The binder covers a helical surface of FtsY, the signal recognition particle receptor, here from Spirochaetota. Acidic side chains surround an exposed phenylalanine on one part of this surface, while the other part mixes arginine, glutamate and amide side chains with a few nonpolar ones. The binder is a 91-residue minibinder that meets it mainly with helices 2 and 4 and the loop after helix 1.

Target sequence: MNFKDKIKALFHRSQLSEETFEELEDLLIEGDIGASIAFEVVDTLKNVCRKEGISTPEEARGKLKEILRPFIKIADFDFDDKRLNIVLILGVNGVGKTTSCAKLARWAENNGIEQPIIFAACDTFRAAAIEQLKIHGQRLGARVIAQQHGSDPGAVLWDAIDAARKNNARLVIADTAGRMHTRADLLRELEKLDRVVSQKAGDVSYQRLLVLDATTGQNAMRQAEIFNSSVKIDGVIMAKYDSASKGGMIIAVSKQFGLPTVFLGTGEKYGDLEPFDIDRYLDDFVGD

Starting binder: MTLEELIKEAERFLKLMEEHADPEDLSEVVRYEVQLYREIRDFVEKEPDSKIDRLIKALDRIAKSTEESFIRFKFNPAVNWVKFRLKRKNE

The predicted pose of the binder on its target:
């Protein structure tokens, strides 16, 4: 039985008991929501159920959604209609960062951004990443700006912005380096990219999206903390969500770091990127 | 569990986190964290506010004793949890 089926079975009992709340607490912890959040949520639910005389499982499940909802920060992601859009895609190696660039480009096309869409291959020390991005560009009809191995990521971004201006492109997506050595190294690299945008791009829409792997639990939480402490993050793409057996990480990332999830990666195809819908998410989380 | 025992458990959790600086195997860490929070919950339900206030101060001191911000982020929610339980207890 997966996490959602266990939650659903818990609320199909004939009445709410102390055992029900203890089991819910354990299930939330297993769902990667985090111990402190799980304990707070269940204690709040018990108190509300007692004070309001809630004894039916359906009412309790509804209250659980109401209790969880304010833990989830909402941010709508969209492209600016008038200005060049520059999106940096951040994340460690292996989370699906380069694939998420391609998915975002396809989503942008389906939402009114015509080609050319420009990829900047800013992960300059990983030849495989550059090659993967070039393959995606060919398949999508997007242009890939790259330099030789080991080039300055800022120079690649500069060239991509220049190409975007010359071709009247509306969107640059930069696939950035995923190696994290120290917070200081990460901060310095991203400050260089920020400076290129500020010096070269002029009046642009500039957003930074962090890709997290929905299957990795505490490792994703550690990554979220490191990036959030180093740079401003405008939103999260939660990759591999279709493979995740647990959904609590979205709540944990939002509550602990204030990072809104803006997209879910739902499969391997370019079209498998969905805007985050809090109502659908909460319905799925509590087994509706 | 006494206040002193609970503080020792929190200090052991900090050491466990430091020893697993890159914890691919998080099961032991997660089990220890869950147990610690359950002991904190039981302590707050049973003990007078003066002991709970001392627990809050000890947890805050432990959280500030580490240079690793991820470990600090794990302890800050624990401090907030004790404060949350204290408010609920006194309602």
């Amino acid at each position: 039985m997966n996490f959602k089926d266990k939650i659903k079975a818990l609320f199909h009992r004939s009445q709410l008991s102390e055992e029900t709340f203890e089991e819910l607490e354990d299930l939330l912890i297993e769902g990667d929501i985090g111990a402190s959040i799980a304990f707070e949520v269940v204690d709040t639910l018990k108190n509300v159920c007692r004070k309001e005389g809630i004894s039916t499982p359906e009412e309790a499940r509804g209250k659980l959604k109401e209790i969880l909802r304010p833990f989830i920060k909402i941010a709508d992601f969209d492209f600016d209609d008038k200005r060049l859009n520059i999106v940096l895609i951040l994340g460690v190696n292996g989370v699906g960062k380069t694939t998420s660039c391609a998915k975002l480009a396809r989503w942008a096309e389906n939402n009114g951004i015509e080609q050319p869409i420009i990829f900047a291959a800013c992960d300059t020390f990983r030849a495989a990443a550059i090659e993967q991005l070039k393959i995606h560009g060919q398949r999508l009809g997007a242009r890939v700006i790259a330099q030789q191995h080991g080039s300055d990521p800022g120079a690649v971004l500069w060239d991509a912005i220049d190409a975007a201006r010359k071709n009247n492109a509306r969107l640059v997506i930069a696939d950035t380096a995923g190696r994290m050595h120290t917070r200081a190294d990460l901060l310095r690299e991203l400050e260089k990219l920020d400076r290129v945008v500020s010096q070269k791009a002029g009046d642009v829409s500039y957003q930074r999206l962090l890709v997290l792997d929905a299957t990795t639990g505490q490792n994703a939480m550690r990554q979220a903390e490191i990036f959030n402490s180093s740079v401003k993050i405008d939103g999260v793409i939660m990759a591999k969500y279709d493979s995740a057996s647990k959904g609590g990480m979205i709540i944990a990332v939002s509550k602990q770091f204030g990072l809104p999830t803006v997209f879910l990666g739902t499969g391997e195809k370019y079209g498998d990127l969905e805007p985050f819908d809090i109502d659908r998410y909460l319905d799925d989380f509590v087994g509706d | 569990m006494t206040l002193e025992e609970l503080i020792k458990e929190a200090e052991r959790f900090l050491k466990l986190m430091e020893e697993h600086a890159d914890p691919e195997d998080l099961s032991e860490v997660v089990r220890y964290e869950v147990q610690l929070y359950r002991e904190i919950r039981d302590f707050v339900e049973k003990e007078p506010d003066s002991k709970i206030d001392r627990l809050i101060k000890a947890l805050d001191r432990i959280a500030k004793s580490t240079e690793e911000s991820f470990i600090r982020f794990k302890f800050n929610p624990a401090v907030n949890w004790v404060k949350f339980r204290l408010k609920r207890k006194n309602e």

All structures and binding effects described here come from prediction, not from measurement. Substitutions are always in the binder, and each mutant is compared with the baseline, the best design up to that point.

What does F70K do in helix 4, where the phenylalanine rests against the target's R222 and E225?

Result: Predicted binding is reduced, and the mutant cannot be placed reliably on the target. Lysine could in principle pair with E225, but it gives up a flat packing surface and brings positive charge near R222, either of which may explain the loss.

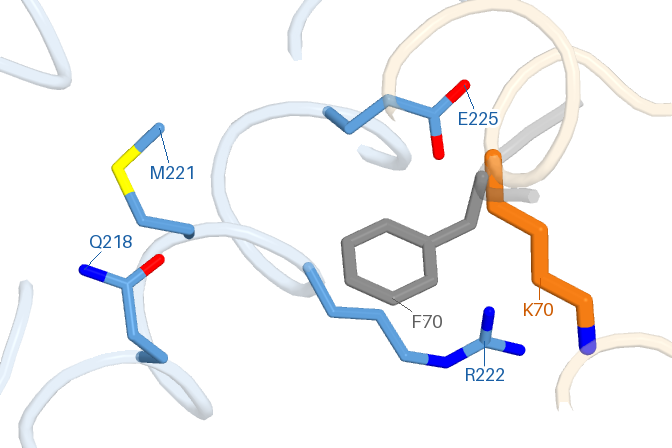
F70K beside the target's Q218, M221, R222 and E225, with the old side chain gray, the new one orange and target residues blue. Dashes in these pictures mark polar contacts in a single prediction; the text follows the consensus of the predictions, so the two can differ.

What happens when P23S and W81Y are combined? The loop proline only grazes the target's R222, and the helix 4 tryptophan packs against the target's F39.

Result: Predicted binding is improved, and this mutant becomes the baseline. Y81 keeps the F39 contact. The binder's S23 and H20 gain backbone hydrogen bonds to R222, and its E24 gains one to the target's N219. Removing proline may let the loop settle closer, though the two substitutions cannot be credited separately.

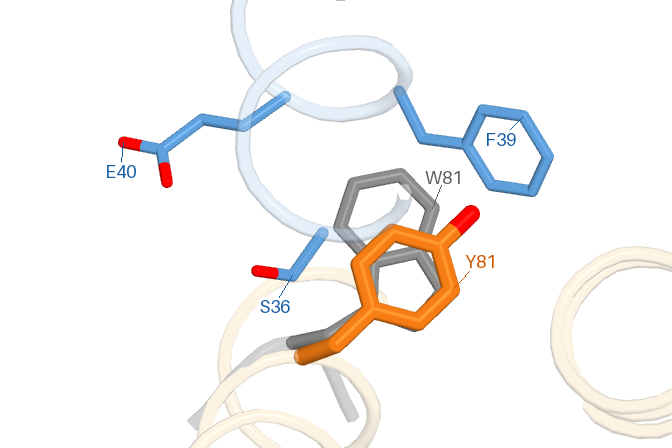
W81Y with the target's S36, F39 and E40.

How does T66Q fare, at a loop position with no lasting target contact?

Result: Predicted binding is essentially unchanged, so the baseline stays. Glutamine makes no lasting contact either, which probably explains why the exchange matters so little.

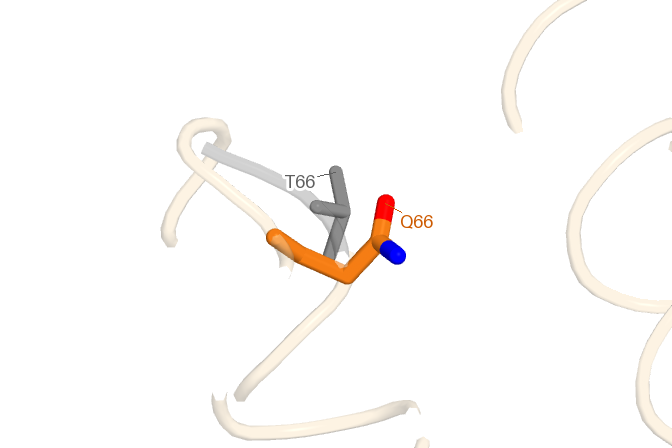
T66Q, with no target residue near enough to be drawn.

What is the effect of H20Q with L26F? H20, in helix 1, has a backbone hydrogen bond to the target's R222, and the loop residue L26 lies against the target's Q218 and N219.

Result: This mutant is a much poorer predicted binder, with no dependable binding position. A rigid ring may fit badly where leucine sat, or glutamine may unsettle the approach to R222; the pair does not reveal which.

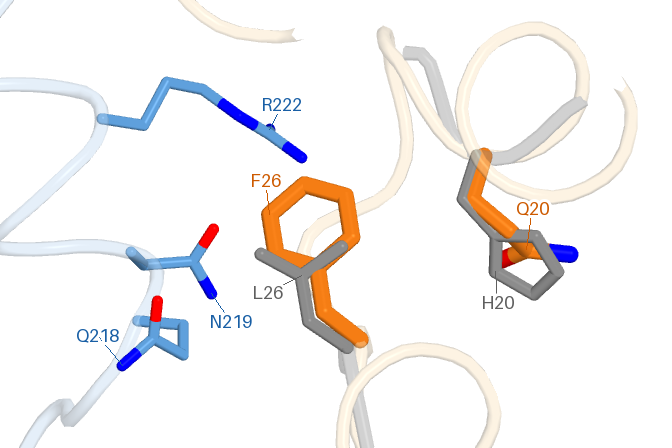
H20Q and L26F laid onto the baseline's pose, near the target's Q218, N219 and R222.

How does the same loop respond to A21Y and D25L? A21 has a backbone hydrogen bond to the target's R222, while D25 just brushes the target's N219.

Result: Predicted binding is weaker. Y21 keeps the hydrogen bond and packs against R222, and the binder's D22 gains a salt bridge to that arginine. However, L25 has no steady contact, and the backbone hydrogen bonds involving the binder's H20, S23 and E24 disappear. The loop seems to rearrange, losing more than the new contacts repay.

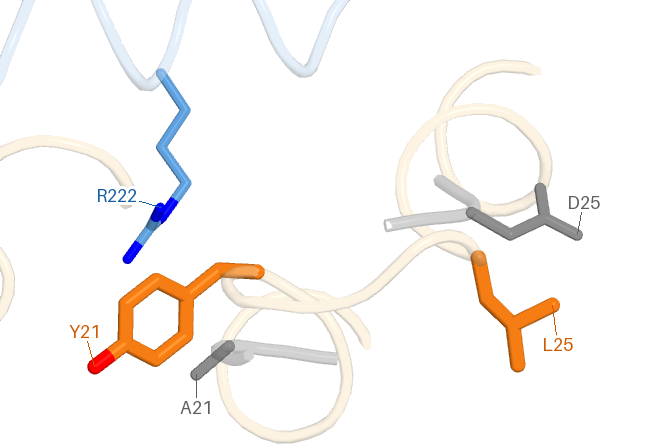
A21Y and D25L with the target's R222.

What comes of V34L with F70Q? V34, in helix 2, packs against the target's I29, and F70 against the target's R222 and E225.

Result: Predicted binding is reduced. L34 reaches both I29 and F39 on the target. Q70 hydrogen-bonds to E225 and the R222 backbone, and packs against R222 and I226. Together with F70K, this suggests that polar groups substitute poorly for the ring, although L34 may share responsibility.

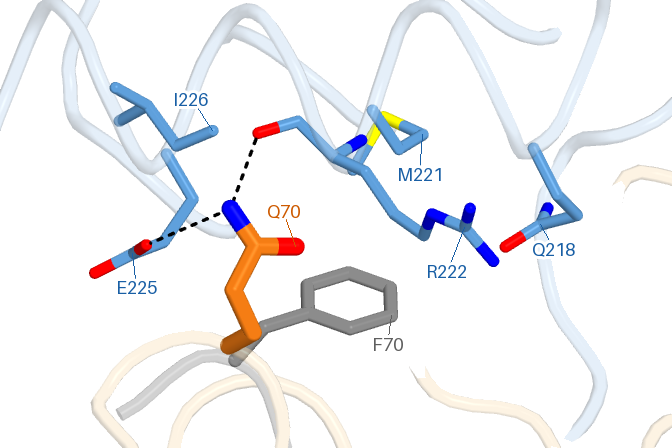
F70Q among the target's Q218, M221, R222, E225 and I226.

What does R41T do in helix 2, where the arginine forms a salt bridge with the target's E25?

Result: Predicted binding is much stronger, and R41T joins the baseline. Threonine makes no lasting target contact, so the contacts do not explain the gain. An exposed salt bridge can be worth little once the costs of shedding water and restraining a long side chain are paid, which may apply here.

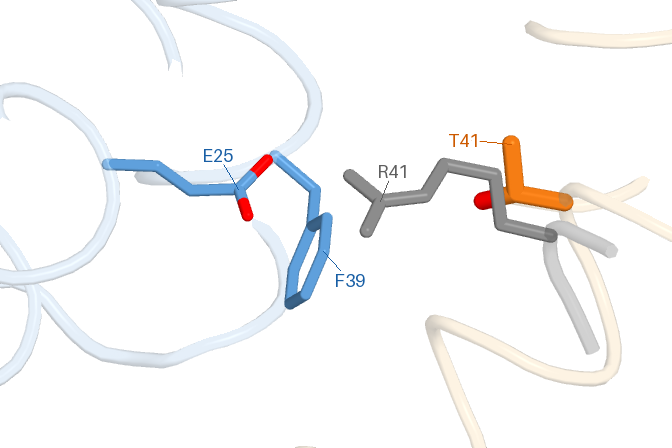
R41T with the target's E25 and F39.

How do V30Q and Y37D fare together in helix 2? V30 lightly touches the target's I29 and Q218, and Y37 lies across the target's A35, S36 and F39.

Result: Predicted binding is greatly reduced, and no reliable complex emerges. Aspartate removes a broad ring and puts negative charge near an already acidic surface. That is a plausible cause, but the polar Q30 could also contribute.

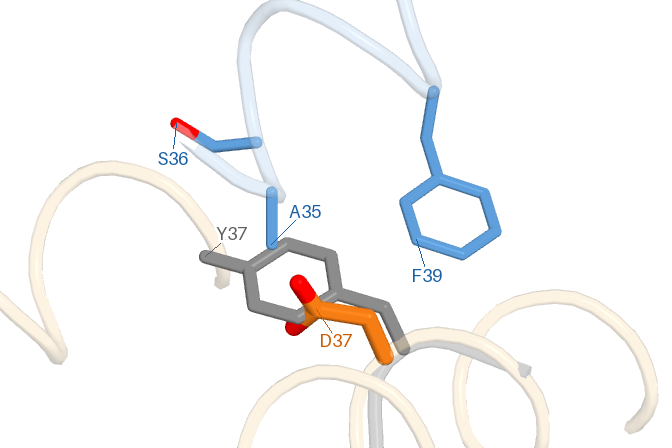
Y37D laid onto the baseline's pose, by the target's A35, S36 and F39.

What follows from R88E in helix 4, where the arginine forms a salt bridge with the target's D43 and packs against its N47?

Result: The mutant is a poorer predicted binder. E88 hydrogen-bonds to N47 but sits close to the like-charged D43. Turning attraction into repulsion probably outweighs that hydrogen bond.

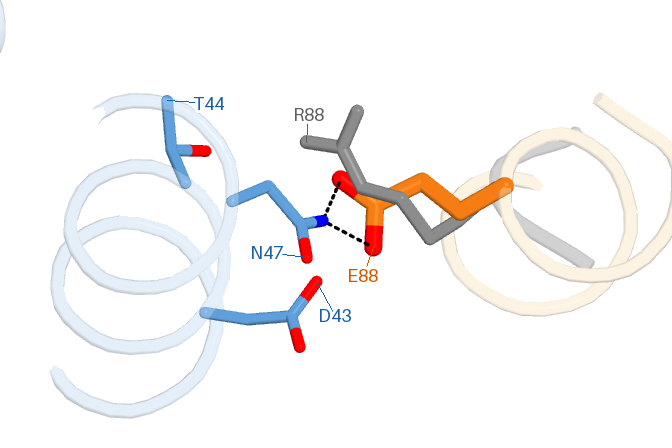
R88E facing the target's D43, T44 and N47.

What about Y81F, which removes the hydroxyl from a ring packed against the target's F39?

Result: Predicted binding is much weaker. F81 still packs against F39, while the binder's V34 loses its contact with that residue and the binder's R88 gains packing against the target's D43. These shifts hardly explain so large a drop. Tyrosine and the original tryptophan both carry a hydrogen-bond donor, which may suit the polar surroundings, though no such bond to the target is seen.

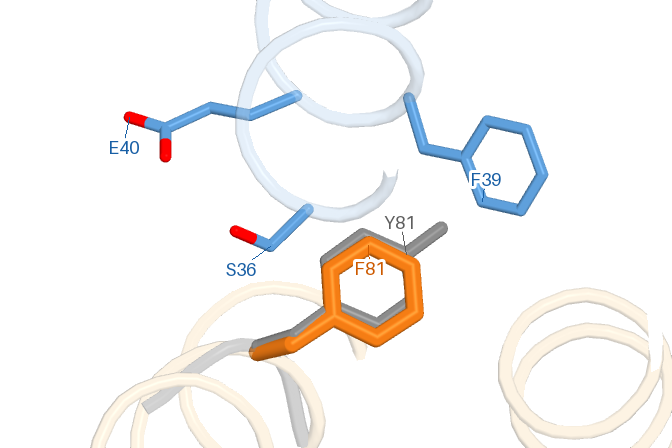
Y81F with the target's S36, F39 and E40.

What happens with L26V and Y81N? L26 now rests against the target's Q218 and R222, and Y81 against its F39.

Result: Predicted binding is sharply reduced, leaving the binder's placement uncertain. Both side chains become shorter, so packing may be lost on both parts of the surface. Asparagine is polar but offers F39 no ring. Neither substitution can be blamed individually.

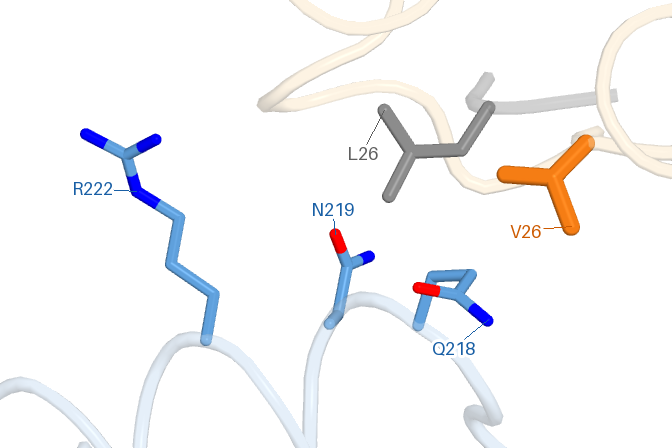
L26V laid onto the baseline's pose, near the target's Q218, N219 and R222.

What is the effect of V34A with F73L? V34 packs against the target's I29 and F39, and F73, in helix 4, against its Q256 and F257.

Result: Predicted binding is about the same, and neither substitution is kept. A34 only skims the target's I29, A35 and F39. L73 packs against the target's E225 and has a backbone hydrogen bond with Q256. The binder's F70 gains contact with the target's M221, while its S69 loses a hydrogen bond to the target's R183. Gains and losses may roughly cancel.

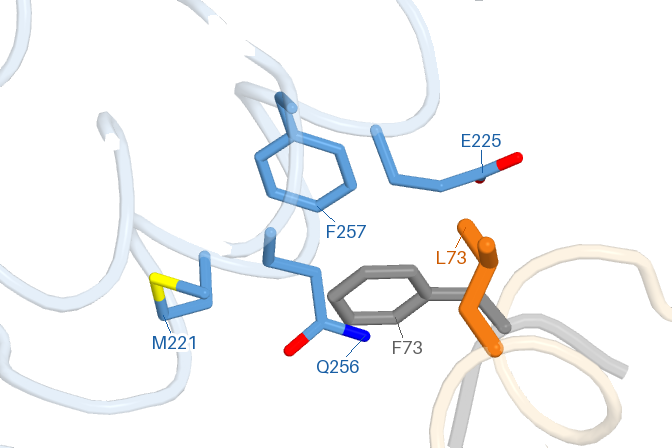
F73L among the target's M221, E225, Q256 and F257.

And V34A paired with P77L? V34 again starts against the target's I29 and F39, while P77, in helix 4, scarcely reaches the target's S36.

Result: This is a far better predicted binder, and both substitutions enter the baseline. A34 again makes only glancing contacts, but L77 packs against the target's Q256. The binder's L26 and F70 also gain packing against the target's N219 and M221, respectively. Leucine adds nonpolar surface and restores a backbone NH that proline lacks, possibly steadying the helix. Since V34A brings no net gain alongside F73L, P77L is the likelier driver, but it is not tested alone.

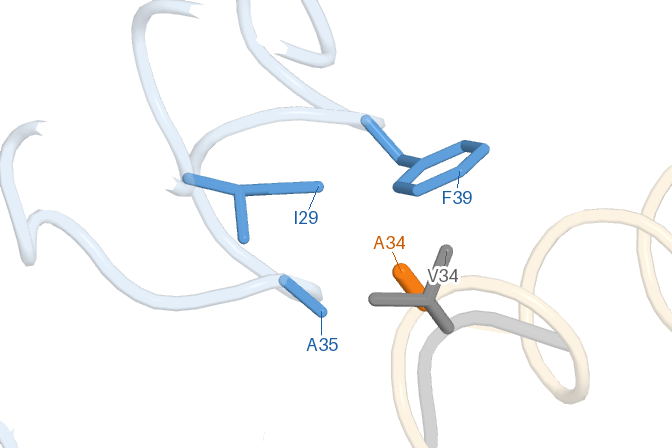
V34A with the target's I29, A35 and F39.

How does E33A with F84V turn out? E33, in helix 2, packs against the target's A35, and F84, in helix 4, against its E40 and D43.

Result: Predicted binding is far weaker. A33 retains only a faint contact with A35, V84 has no steady contact, and the binder's R88 no longer packs against the target's N47. The smaller side chains apparently cannot reach across the interface, though their separate effects are unknown.

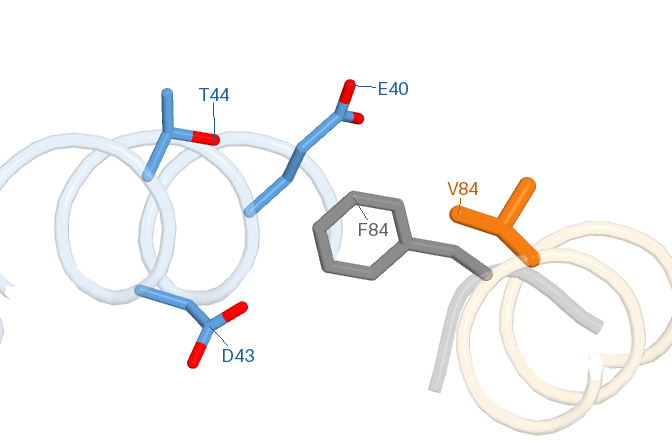
F84V opposite the target's E40, D43 and T44.

What does F73H do, where the phenylalanine packs against the target's Q256 and F257?

Result: Predicted binding is little changed, and the baseline keeps F73. Histidine packs against the target's E225 and F257 and hydrogen-bonds to Q256. As with leucine, a different side chain finds alternative contacts, suggesting a tolerant position.

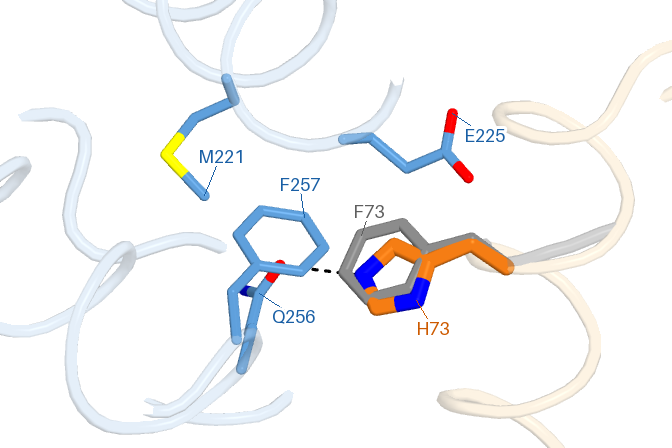
F73H among the target's M221, E225, Q256 and F257.

How does S69R fare in helix 4, where the serine hydrogen-bonds to the target's E225?

Result: Predicted binding stays about level, so serine is retained. R69 forms a salt bridge with E225 but also packs against the target's R183, bringing positive charges together. Attraction and repulsion may offset each other.

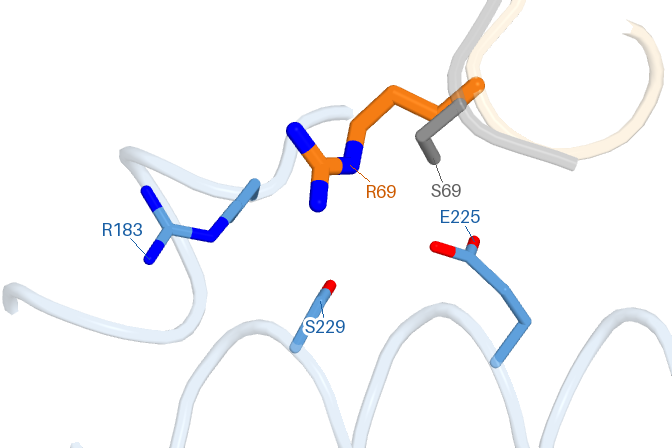
S69R with the target's R183, E225 and S229.

The best design overall carries P23S, V34A, R41T, P77L and W81Y. It is a far better predicted binder than the start, and its interface is modelled with confidence.

Final binder: MTLEELIKEAERFLKLMEEHADSEDLSEVVRYEAQLYREITDFVEKEPDSKIDRLIKALDRIAKSTEESFIRFKFNLAVNYVKFRLKRKNE

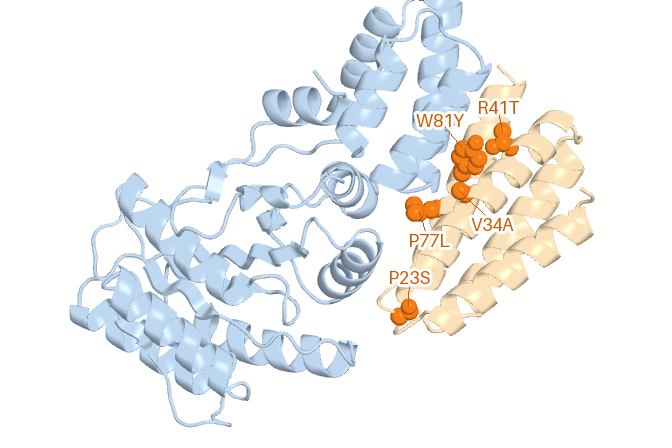
The whole final complex, with the target pale blue, the binder pale orange and side chains that differ from the start as orange spheres.

Against this target, the predictions favor broad rings over the F39 region: the binder's Y37 and Y81 on F39, and its F84 on neighboring E40 and D43. The evidence is clearest for tyrosine at 81, where even phenylalanine is disfavored; support for the other two comes from paired substitutions. The target's D43 calls for positive partners, supplied by the binder's R85 and R88, and glutamate at 88 is best avoided. The binder's R38 pairs with the target's D26, yet threonine is preferred over a salt-bridging arginine at binder position 41.

On the other part of the surface, the predictions favor phenylalanine at binder position 70 against the target's M221, R222 and E225, and leucine at 77 against Q256, the latter in combination with A34. They also favor a loop that keeps leucine at 26 and its backbone hydrogen bonds to the target's R222 and N219. Binder positions 66, 69 and 73 tolerate the alternatives tried. The changes to avoid are shrinking the packing side chains at 37, 81 and 84, replacing the ring at 70 with a polar group, and disturbing the loop's backbone contacts.